Interviewer: What surface of the target, 7,8-dihydroneopterin aldolase from Pseudomonadota, does this antibody Fv cover?

Designer: A lysine-rich helical face, with the neighbouring strand and loops. Structures and binding changes alike are computed predictions, unconfirmed by measurement.

Interviewer: The target sequence is: MTLKNVLKLNSLRSETDLINKKSGYDLIFLNDFTLQANVGVYKHEKEKSQPIKINVVAKVRNPKKINDNNLQSVVCYNQISKKIKKIIKSGHTILLEKLAEKIFQECFKNKRIETMKIRLEKPEAIEGAAGAGIEVERSRIEK

The starting design, numbered sequentially along each chain, is: VH: EVQLVESGGGLVQPGGSLRLSCAASEFTFRFLIESWVRQAPGKGLEWVSVIYYLDDTNYADSVKGRFTISRDNSKNTLYLQMNSLRAEDTGVYYCARTLNPESDYWGQGTLVTVSS VL: DIQMTQSPSSLSASVGDRVTITCQASQDVDNYFNWYQQKPGKAPKLLIFDASSLQTGVPSRFSASGSGTDFTFTISSLQPEDIATYYCHQYEEDGWTFGQGTRLEIK

Here is the predicted structure of the unmutated complex.
Amino acid sequence: MTLKNVLKLNSLRSETDLINKKSGYDLIFLNDFTLQANVGVYKHEKEKSQPIKINVVAKVRNPKKINDNNLQSVVCYNQISKKIKKIIKSGHTILLEKLAEKIFQECFKNKRIETMKIRLEKPEAIEGAAGAGIEVERSRIEK
Amino acid sequence: EVQLVESGGGLVQPGGSLRLSCAASEFTFRFLIESWVRQAPGKGLEWVSVIYYLDDTNYADSVKGRFTISRDNSKNTLYLQMNSLRAEDTGVYYCARTLNPESDYWGQGTLVTVSS
Amino acid sequence: DIQMTQSPSSLSASVGDRVTITCQASQDVDNYFNWYQQKPGKAPKLLIFDASSLQTGVPSRFSASGSGTDFTFTISSLQPEDIATYYCHQYEEDGWTFGQGTRLEIK
């Protein structure tokens, strides 16, 4: 690596760095959030719950500075977890894709959430696999 | 800017039916939430019904079973079918697009009068 | 349905006064909560969304706070054009509800 490249990396005021400083947004996440859910097409899946492993990453606009008395980031992932729990308790969902769309619908009621990526896994669905499922990403401004 | 225009209001006898329409000037975002809100003369706002992005619907208890919200996104039009109308359904009916990323949009309202 | 108890039902204040309106939800609505202004003969206008966020184009004298069940709306310095009825609104549960309203008048 040349001296010029090192100096460029160290002195770079990238558009990304400037945008992050001015936009005031955060990435909020839930890792390996596991719940018992009624999901699937088969009769036994309609009659008996199974574990579903849920991973979420959300881009959240957060214009205020974070301090000890400002729990906005905590509230956001708590809100997401509460909404997911409520959706799963509300009834049976045949497809993981539909479950993901329900989660988007409820979470995008919070106007600060701009983008969400949701990964839903059935850890017990395929023998020998650690899990099988889907990953879907949506933006609230997409048409 | 999105403009919402309600139509279909008028005078109707108790037990009658009306169909309200709400025409929007343009399509907006995929995660579109639309609702009907009414206001009796001299009274406060009352939510009537909502339709969500996945076309899930819900209704106020006072209208459940009598009113049906629907929409045709290809025509940018929201509907409210009102059956078995009662005097207490009298009021100005607003359509609204709320919880949108950029703005809250409301129509000017259409008057529904239920009277003998 | 979640009940929204709004206080006071009416209020008279002088230009420049600080005005406070409160709203209590019968159960936890988190921050799924709005404040609306309505002038006679007009559709409601959104002032505050997500419990505390100021809608674009709304003057900074308007503010709000709260989460869960207790919410507060404040006008820091009342202006003549603020004569209106103000409504709180929850959208956490599908049975969306409004408070009964607070009529604000200038002395």

What happens with heavy Asp56 to Glu in CDR-H2 and heavy Asn100 to Thr in CDR-H3?

Designer: Predicted binding is improved, and this becomes the working design. Glu56 keeps the hydrogen bond to target Gln105 and adds a salt bridge to Lys109, plausibly through its longer reach, despite nearing Glu106. Position 100 trades a backbone hydrogen bond with target Lys111 for packing on Arg140. The pose also shifts, so neither substitution can take sole credit.

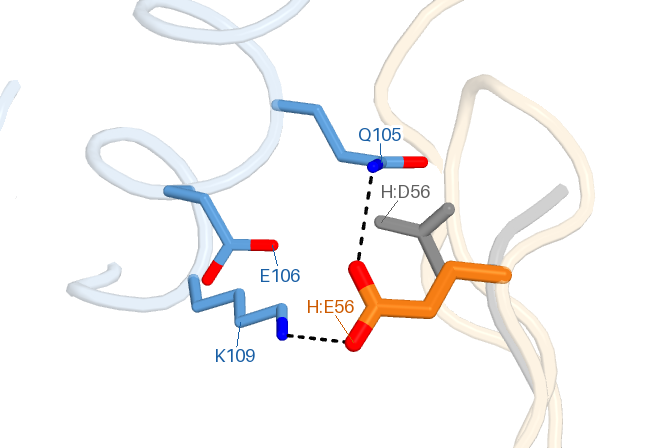
Heavy Asp56 to Glu near target Gln105, Glu106 and Lys109, with the old side chain gray, the new orange and target residues blue. Each close-up shows one of several predicted models, with close polar atoms joined by dashes; the text follows the consensus of the predictions, so the two can differ.

Interviewer: And heavy Thr98 to Asp with heavy Ser103 to Arg, both in CDR-H3?

Designer: Predicted binding is greatly reduced. Position 98 still touches target Lys111 but loses its hydrogen bond. Arg103 only grazes target Ile141, where serine has no steady contact. The binder shifts, and heavy Arg30 loses its backbone bond to target Glu142. Added positive charge may suit this basic surface poorly.

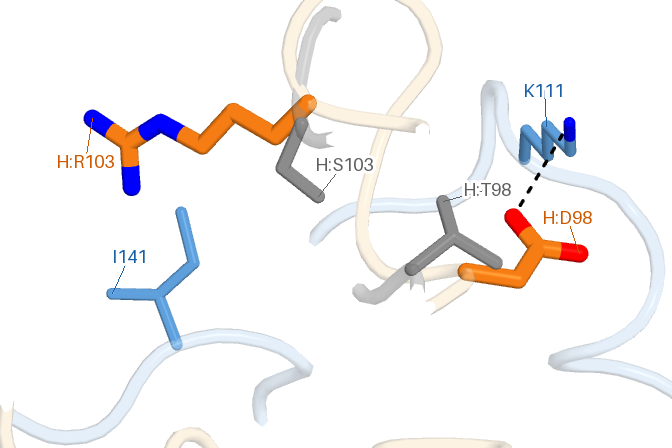
Heavy Thr98 to Asp and Ser103 to Arg, with target Lys111 and Ile141.

Interviewer: What about heavy Thr28 to Tyr in CDR-H1 with heavy Pro101 to Gln in CDR-H3?

Designer: Predicted binding is sharply reduced, and no reliable pose emerges. Thr28 only brushes target Lys143, whereas Pro101 lies against Arg61, Lys111 and Arg112. Losing proline's rigid ring could loosen the loop, though the tyrosine may also contribute.

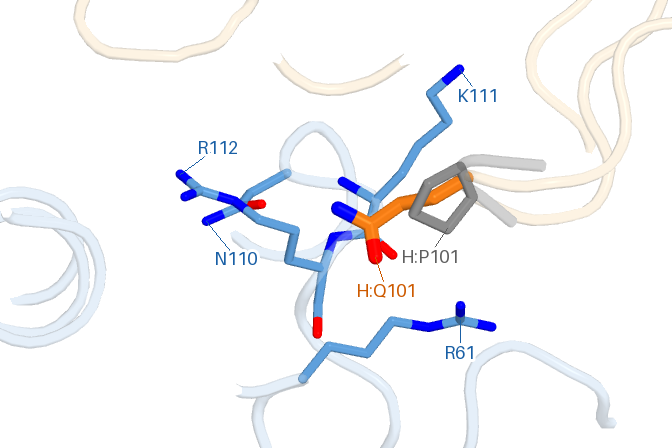
Heavy Pro101 to Gln, overlaid on the earlier pose near target Arg61, Lys111 and Arg112.

Interviewer: How do light Asn31 to Phe in CDR-L1 and light Asp50 to Trp in CDR-L2 fare?

Designer: They leave predicted binding much reduced, with the pose uncertain. In the working design, Asn31 hydrogen-bonds to target Arg112 and Asp50 rests against it. Two bulky aromatics may crowd that arginine while removing its polar partners.

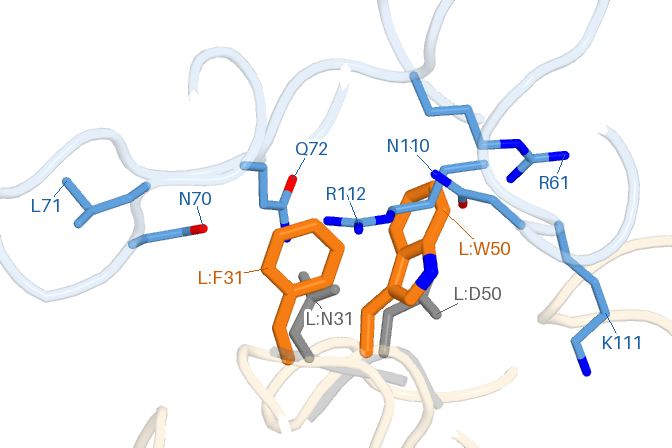
Light Asn31 to Phe and Asp50 to Trp, overlaid on the earlier pose near target Gln72 and Arg112.

Interviewer: Suppose heavy Phe29 to Leu in CDR-H1 comes with light Glu93 to Gln in CDR-L3?

Designer: Predicted binding is heavily reduced, and the binder cannot be placed with confidence. Phe29 covers target Ile141 and Lys143, which a smaller leucine may do less well. Glu93 sits near the like charge of target Glu106, so its contacts don't explain why neutralizing it would hurt.

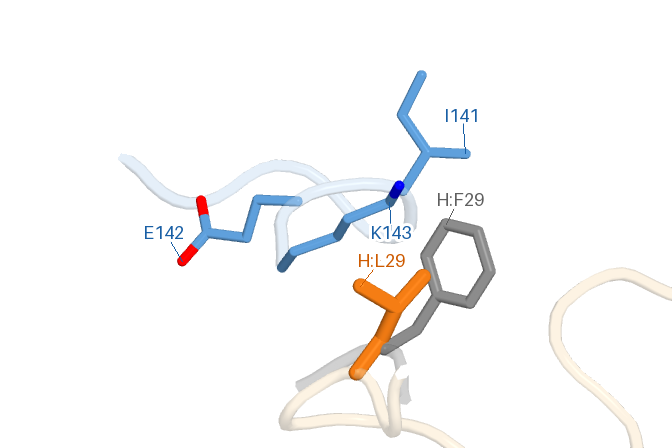
Heavy Phe29 to Leu, overlaid on the earlier pose beside target Ile141, Glu142 and Lys143.

Interviewer: And heavy Tyr53 to Thr in CDR-H2 with light Tyr32 to Asn in CDR-L1?

Designer: Here predicted binding is far reduced, without a trustworthy pose. Heavy Tyr53 hydrogen-bonds to target Glu101 and packs against it and Gln105, a reach threonine probably lacks. Light Tyr32 bonds to target Gln79 and Asn110 and leans on Arg112. This pair cannot tell us which ring matters.

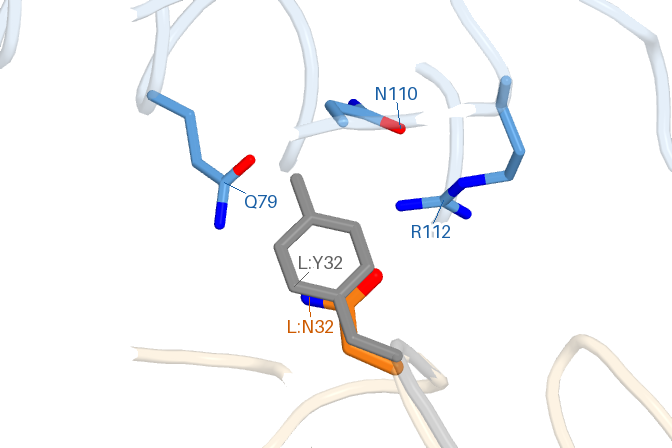
Light Tyr32 to Asn, overlaid on the earlier pose near target Gln79, Asn110 and Arg112.

Interviewer: What does heavy Ile33 to Gln, in CDR-H1, do alone?

Designer: Predicted binding is strongly reduced in this working design, and the pose is unresolved. Ile33 makes only glancing contact with target Phe108, Lys109 and Lys111. Glutamine is more polar, but such faint contacts don't account for so large a loss.

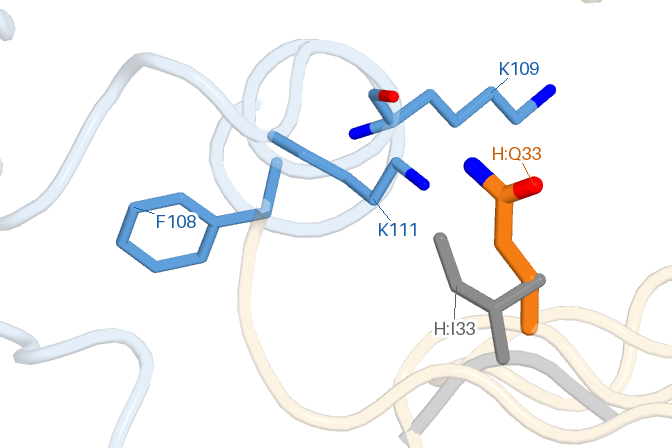
Heavy Ile33 to Gln, overlaid on the earlier pose near target Phe108, Lys109 and Lys111.

Interviewer: And heavy Phe31 to Ile, in the same loop?

Designer: It leaves predicted binding greatly reduced. The phenyl ring nestles among target Phe104, Phe108 and the stretch from Arg138 to Glu142. Isoleucine keeps Phe108, Ser139 and Arg140 but loses the rest. The pose shifts, and heavy Tyr53 swaps its hydrogen bond from target Glu101 to Arg138. Hydrophobicity alone seems insufficient here without a broad, flat ring.

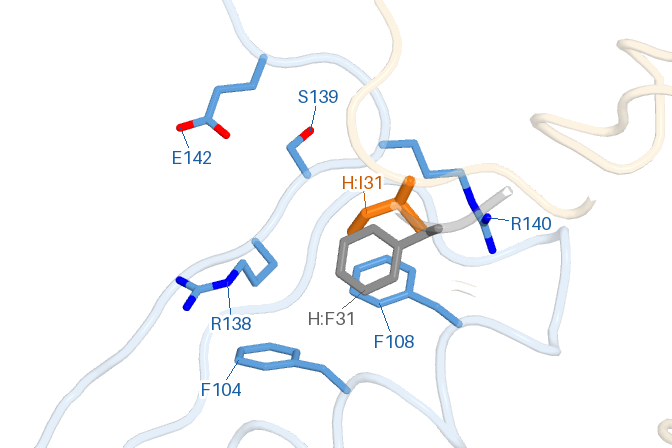
Heavy Phe31 to Ile among target Phe104, Phe108, Arg138 and Arg140.

Interviewer: What comes of heavy Thr98 to Asp, Leu99 to Val and Thr100 to Asn, plus light Tyr32 to Glu?

Designer: Predicted binding is sharply reduced. Heavy Asp98 and light Glu32 form salt bridges with target Lys111 and Lys83, respectively. But heavy Leu99's backbone bond to target Arg140 and its packing on Ile141 disappear, and Val99 and Asn100 merely skim Arg140. In the shifted pose, heavy Arg30 also loses its backbone bond to target Glu142. The new charge pairs apparently cannot compensate.

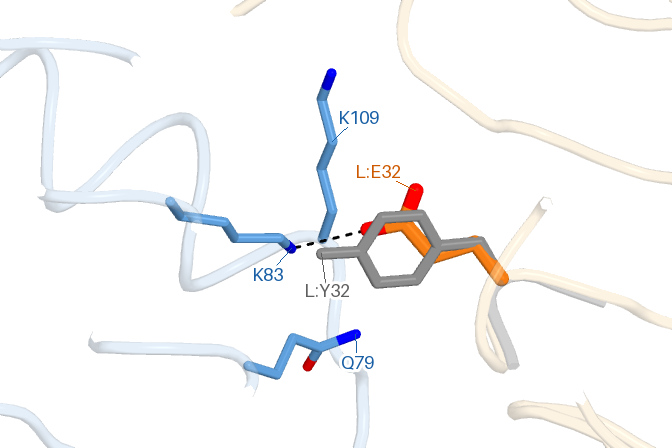
Light Tyr32 to Glu near target Gln79, Lys83 and Lys109.

Interviewer: Take heavy Phe31 to Glu, Tyr52 to Ile and Leu54 to Phe, with light Glu93 to Phe.

Designer: Predicted binding is much reduced, with no dependable pose. Heavy Glu31 would put charge beside target Phe104 and Phe108. In CDR-H2, Tyr52 covers target Gln105 and Lys109, and Leu54 fits against Glu101, Lys102 and Gln105, so reshaping both may spoil the helix contact. Light Phe93 removes a charge near target Glu106, but individual effects are inseparable.

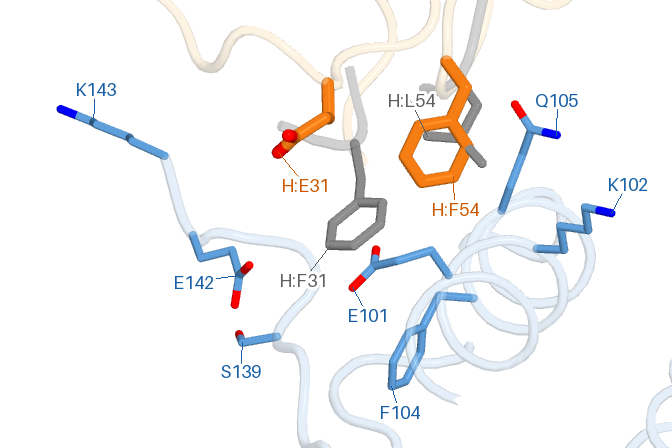
Heavy Phe31 to Glu and Leu54 to Phe, overlaid on the earlier pose near target Glu101, Phe104 and Gln105.

Interviewer: How about heavy Leu99 to Asp by itself?

Designer: Predicted binding is heavily reduced, and the placement is doubtful. Leu99 lies along target Arg140 and Ile141, with a backbone bond to the arginine. Aspartate might seem a natural partner for arginine, but I infer that this spot needs leucine's nonpolar length, which valine also lacks.

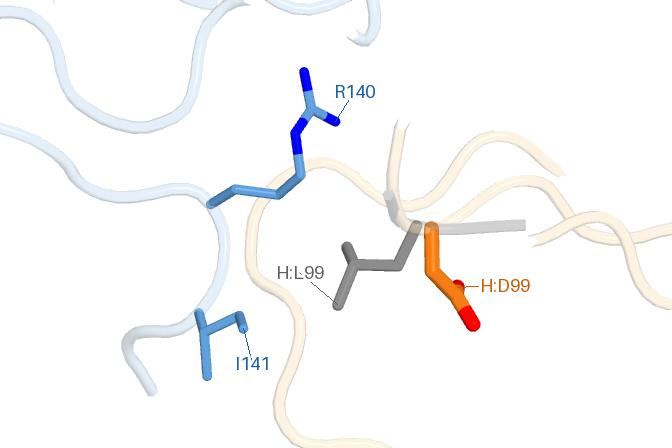
Heavy Leu99 to Asp beside target Arg140 and Ile141.

Interviewer: And heavy Phe31 to Ala and Pro101 to Asp, with light Tyr32 to Gln and Tyr91 to Trp?

Designer: Together they leave predicted binding far reduced, with no convincing pose. Heavy Ala31 would vacate the space by target Phe104 and Phe108, a likely cost given the isoleucine result. Heavy Pro101 and light Tyr91, in CDR-L3, both touch target Lys111, and light Tyr32 touches Asn110 and Arg112, so that loop's partners change too.

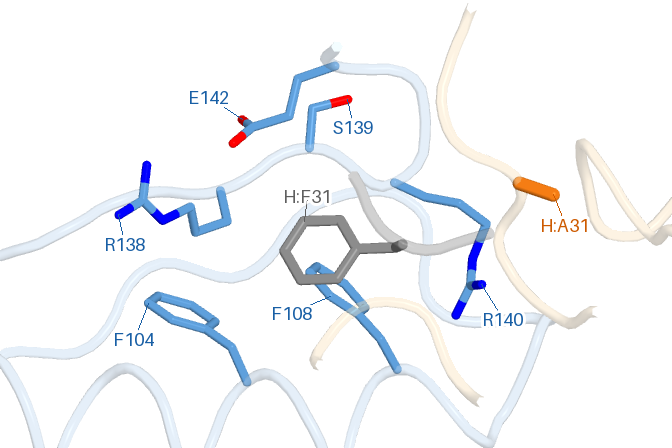
Heavy Phe31 to Ala, overlaid on the earlier pose among target Phe104, Phe108 and Arg140.

Interviewer: What does light Tyr32 to Ile do alone?

Designer: Predicted binding is essentially unchanged, and the working design stays. Tyrosine's hydrogen bonds to target Gln79 and Asn110 vanish, as does its packing on Arg112. The pose shifts, and isoleucine finds no steady contact. Those contacts therefore look dispensable, which points toward the accompanying substitutions in earlier variants, although polar replacements could behave differently.

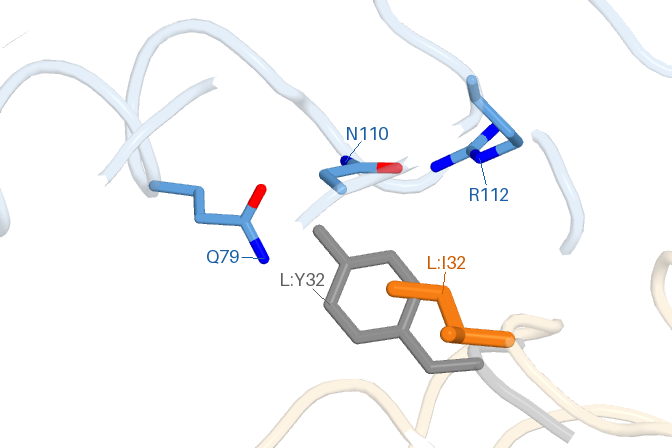
Light Tyr32 to Ile, with target Gln79, Asn110 and Arg112.

Interviewer: And light Asp50 to Trp alone?

Designer: Predicted binding is strongly reduced, and the pose cannot be trusted. Aspartate sits against target Arg112, where tryptophan probably brings too much bulk and removes a complementary charge. This substitution could by itself explain the earlier loss alongside light Phe31.

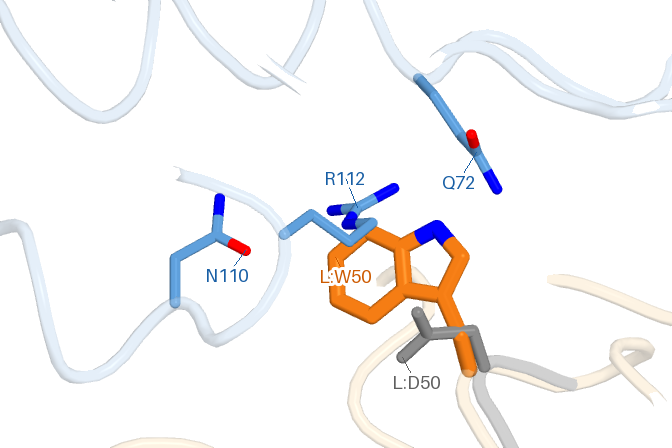
Light Asp50 to Trp, overlaid on the earlier pose near target Gln72, Asn110 and Arg112.

Interviewer: What about light Val29 to Gly, in CDR-L1?

Designer: Predicted binding is improved, and the variant becomes the working design. Neither residue steadily touches the target. Elsewhere, light Tyr91 gains a hydrogen bond to the backbone of target Lys109, light Asn31 packs on Arg112, and heavy Ile33 on Lys111. Glycine may let the loop settle differently, an indirect effect.

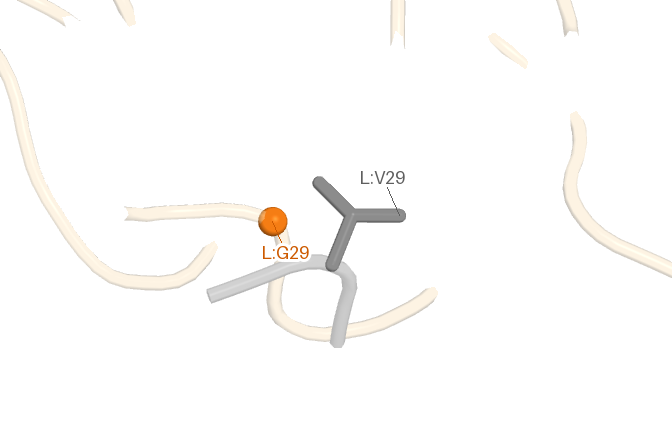
Light Val29 to Gly, with no target residue close enough to draw.

Interviewer: How does it respond to heavy Ile33 to Gln, Thr98 to Asp and Asp104 to Val, with light Asn31 to Ser?

Designer: Predicted binding is improved, and all four substitutions are carried forward. Heavy Asp98 turns a hydrogen bond with target Lys111 into a salt bridge. Heavy Gln33 only brushes that lysine, where isoleucine packs, and position 104 in CDR-H3 stays out of steady contact. Light Ser31 gives up packing on target Pro63 and a bond to Gln72, and just grazes Arg112, which now forms a salt bridge with light Asp50. Heavy Gln33 and Asp98 both appear in earlier losing variants, so context evidently matters, and no single substitution earns the credit.

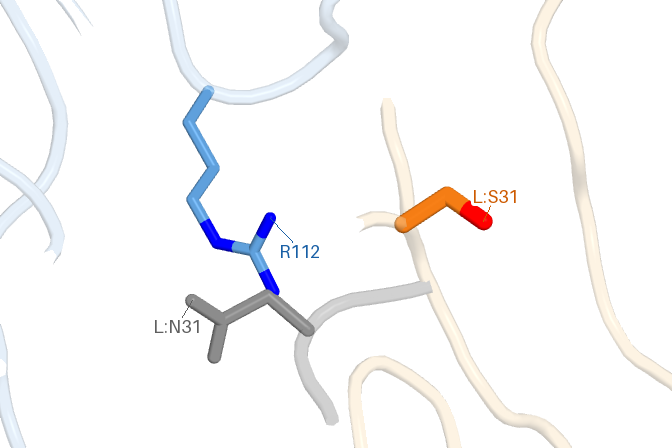
Light Asn31 to Ser beside target Arg112.

Interviewer: And heavy Leu99 to Ala and Pro101 to Ser, with light Phe49 to Thr in the framework and light Tyr91 to Asp?

Designer: Predicted binding is greatly reduced. Heavy Ala99 loses the backbone bond and most of the contact with target Arg140, while Ser101 replaces packing on Arg61 with a hydrogen bond. Light Thr49 loses a faint touch on that same Arg61. Light Asp91 gains a salt bridge to target Lys111 but surrenders tyrosine's packing and its bond to the Lys109 backbone. Again, new polar links seem not to repay lost fit.

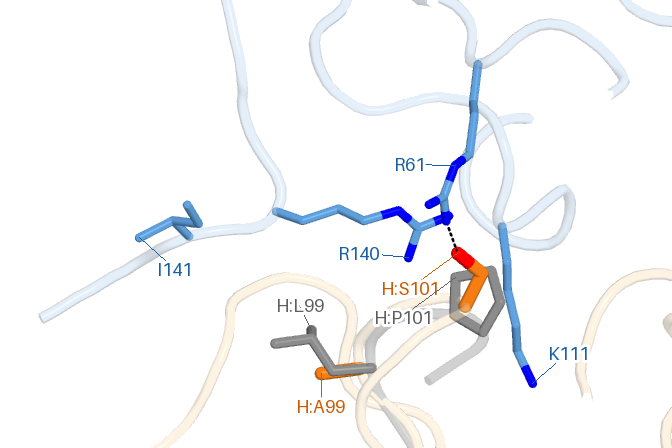
Heavy Pro101 to Ser and Leu99 to Ala, with target Arg61, Lys111, Arg140 and Ile141.

Interviewer: Which design comes out best overall?

Designer: The one carrying heavy Gln33, Glu56, Asp98, Thr100 and Val104 with light Gly29 and Ser31. Its predicted binding is greatly improved over the start, and its modelled interface is confident.

Its sequence is: VH: EVQLVESGGGLVQPGGSLRLSCAASEFTFRFLQESWVRQAPGKGLEWVSVIYYLDETNYADSVKGRFTISRDNSKNTLYLQMNSLRAEDTGVYYCARDLTPESVYWGQGTLVTVSS VL: DIQMTQSPSSLSASVGDRVTITCQASQDGDSYFNWYQQKPGKAPKLLIFDASSLQTGVPSRFSASGSGTDFTFTISSLQPEDIATYYCHQYEEDGWTFGQGTRLEIK

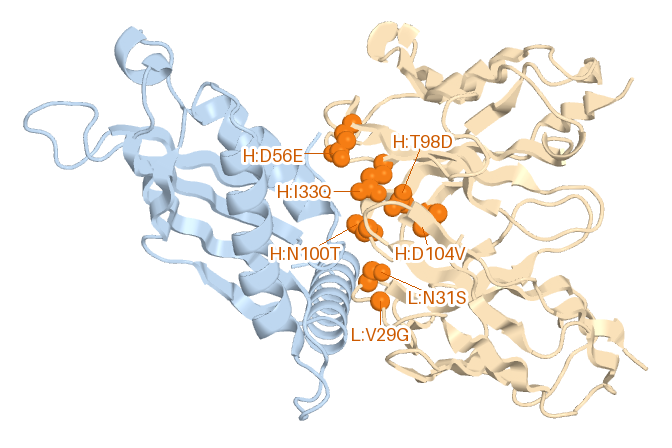
The final complex, with the target pale blue, the binder pale orange and side chains that differ from the start as orange spheres.

Interviewer: What does this target want from a binder?

Designer: The predictions favor close packing, ringed by acids that reach basic side chains. The clearest needs are an aromatic ring at heavy 31, against target Phe104 and Phe108, and leucine's nonpolar length at heavy 99, along Arg140. Heavy Phe29, Tyr52, Tyr53, Leu54 and Pro101 and light Tyr91 look worth keeping, though they change only in combinations. Heavy Arg30 holds target Glu142 through backbone and charge.

Among the acids, heavy Glu56 pairs with target Lys109, heavy Asp98 with Lys111, heavy Glu102 with Arg61, light Asp50 with Arg112 and light Glu93 with Lys83. Away from the contacts, glycine is favored at light 29, and light 32 tolerates isoleucine in the one setting tried. The predictions argue against bulk at light 50, against shrinking or charging heavy 31 and 99, and against adding salt bridges at the expense of packing.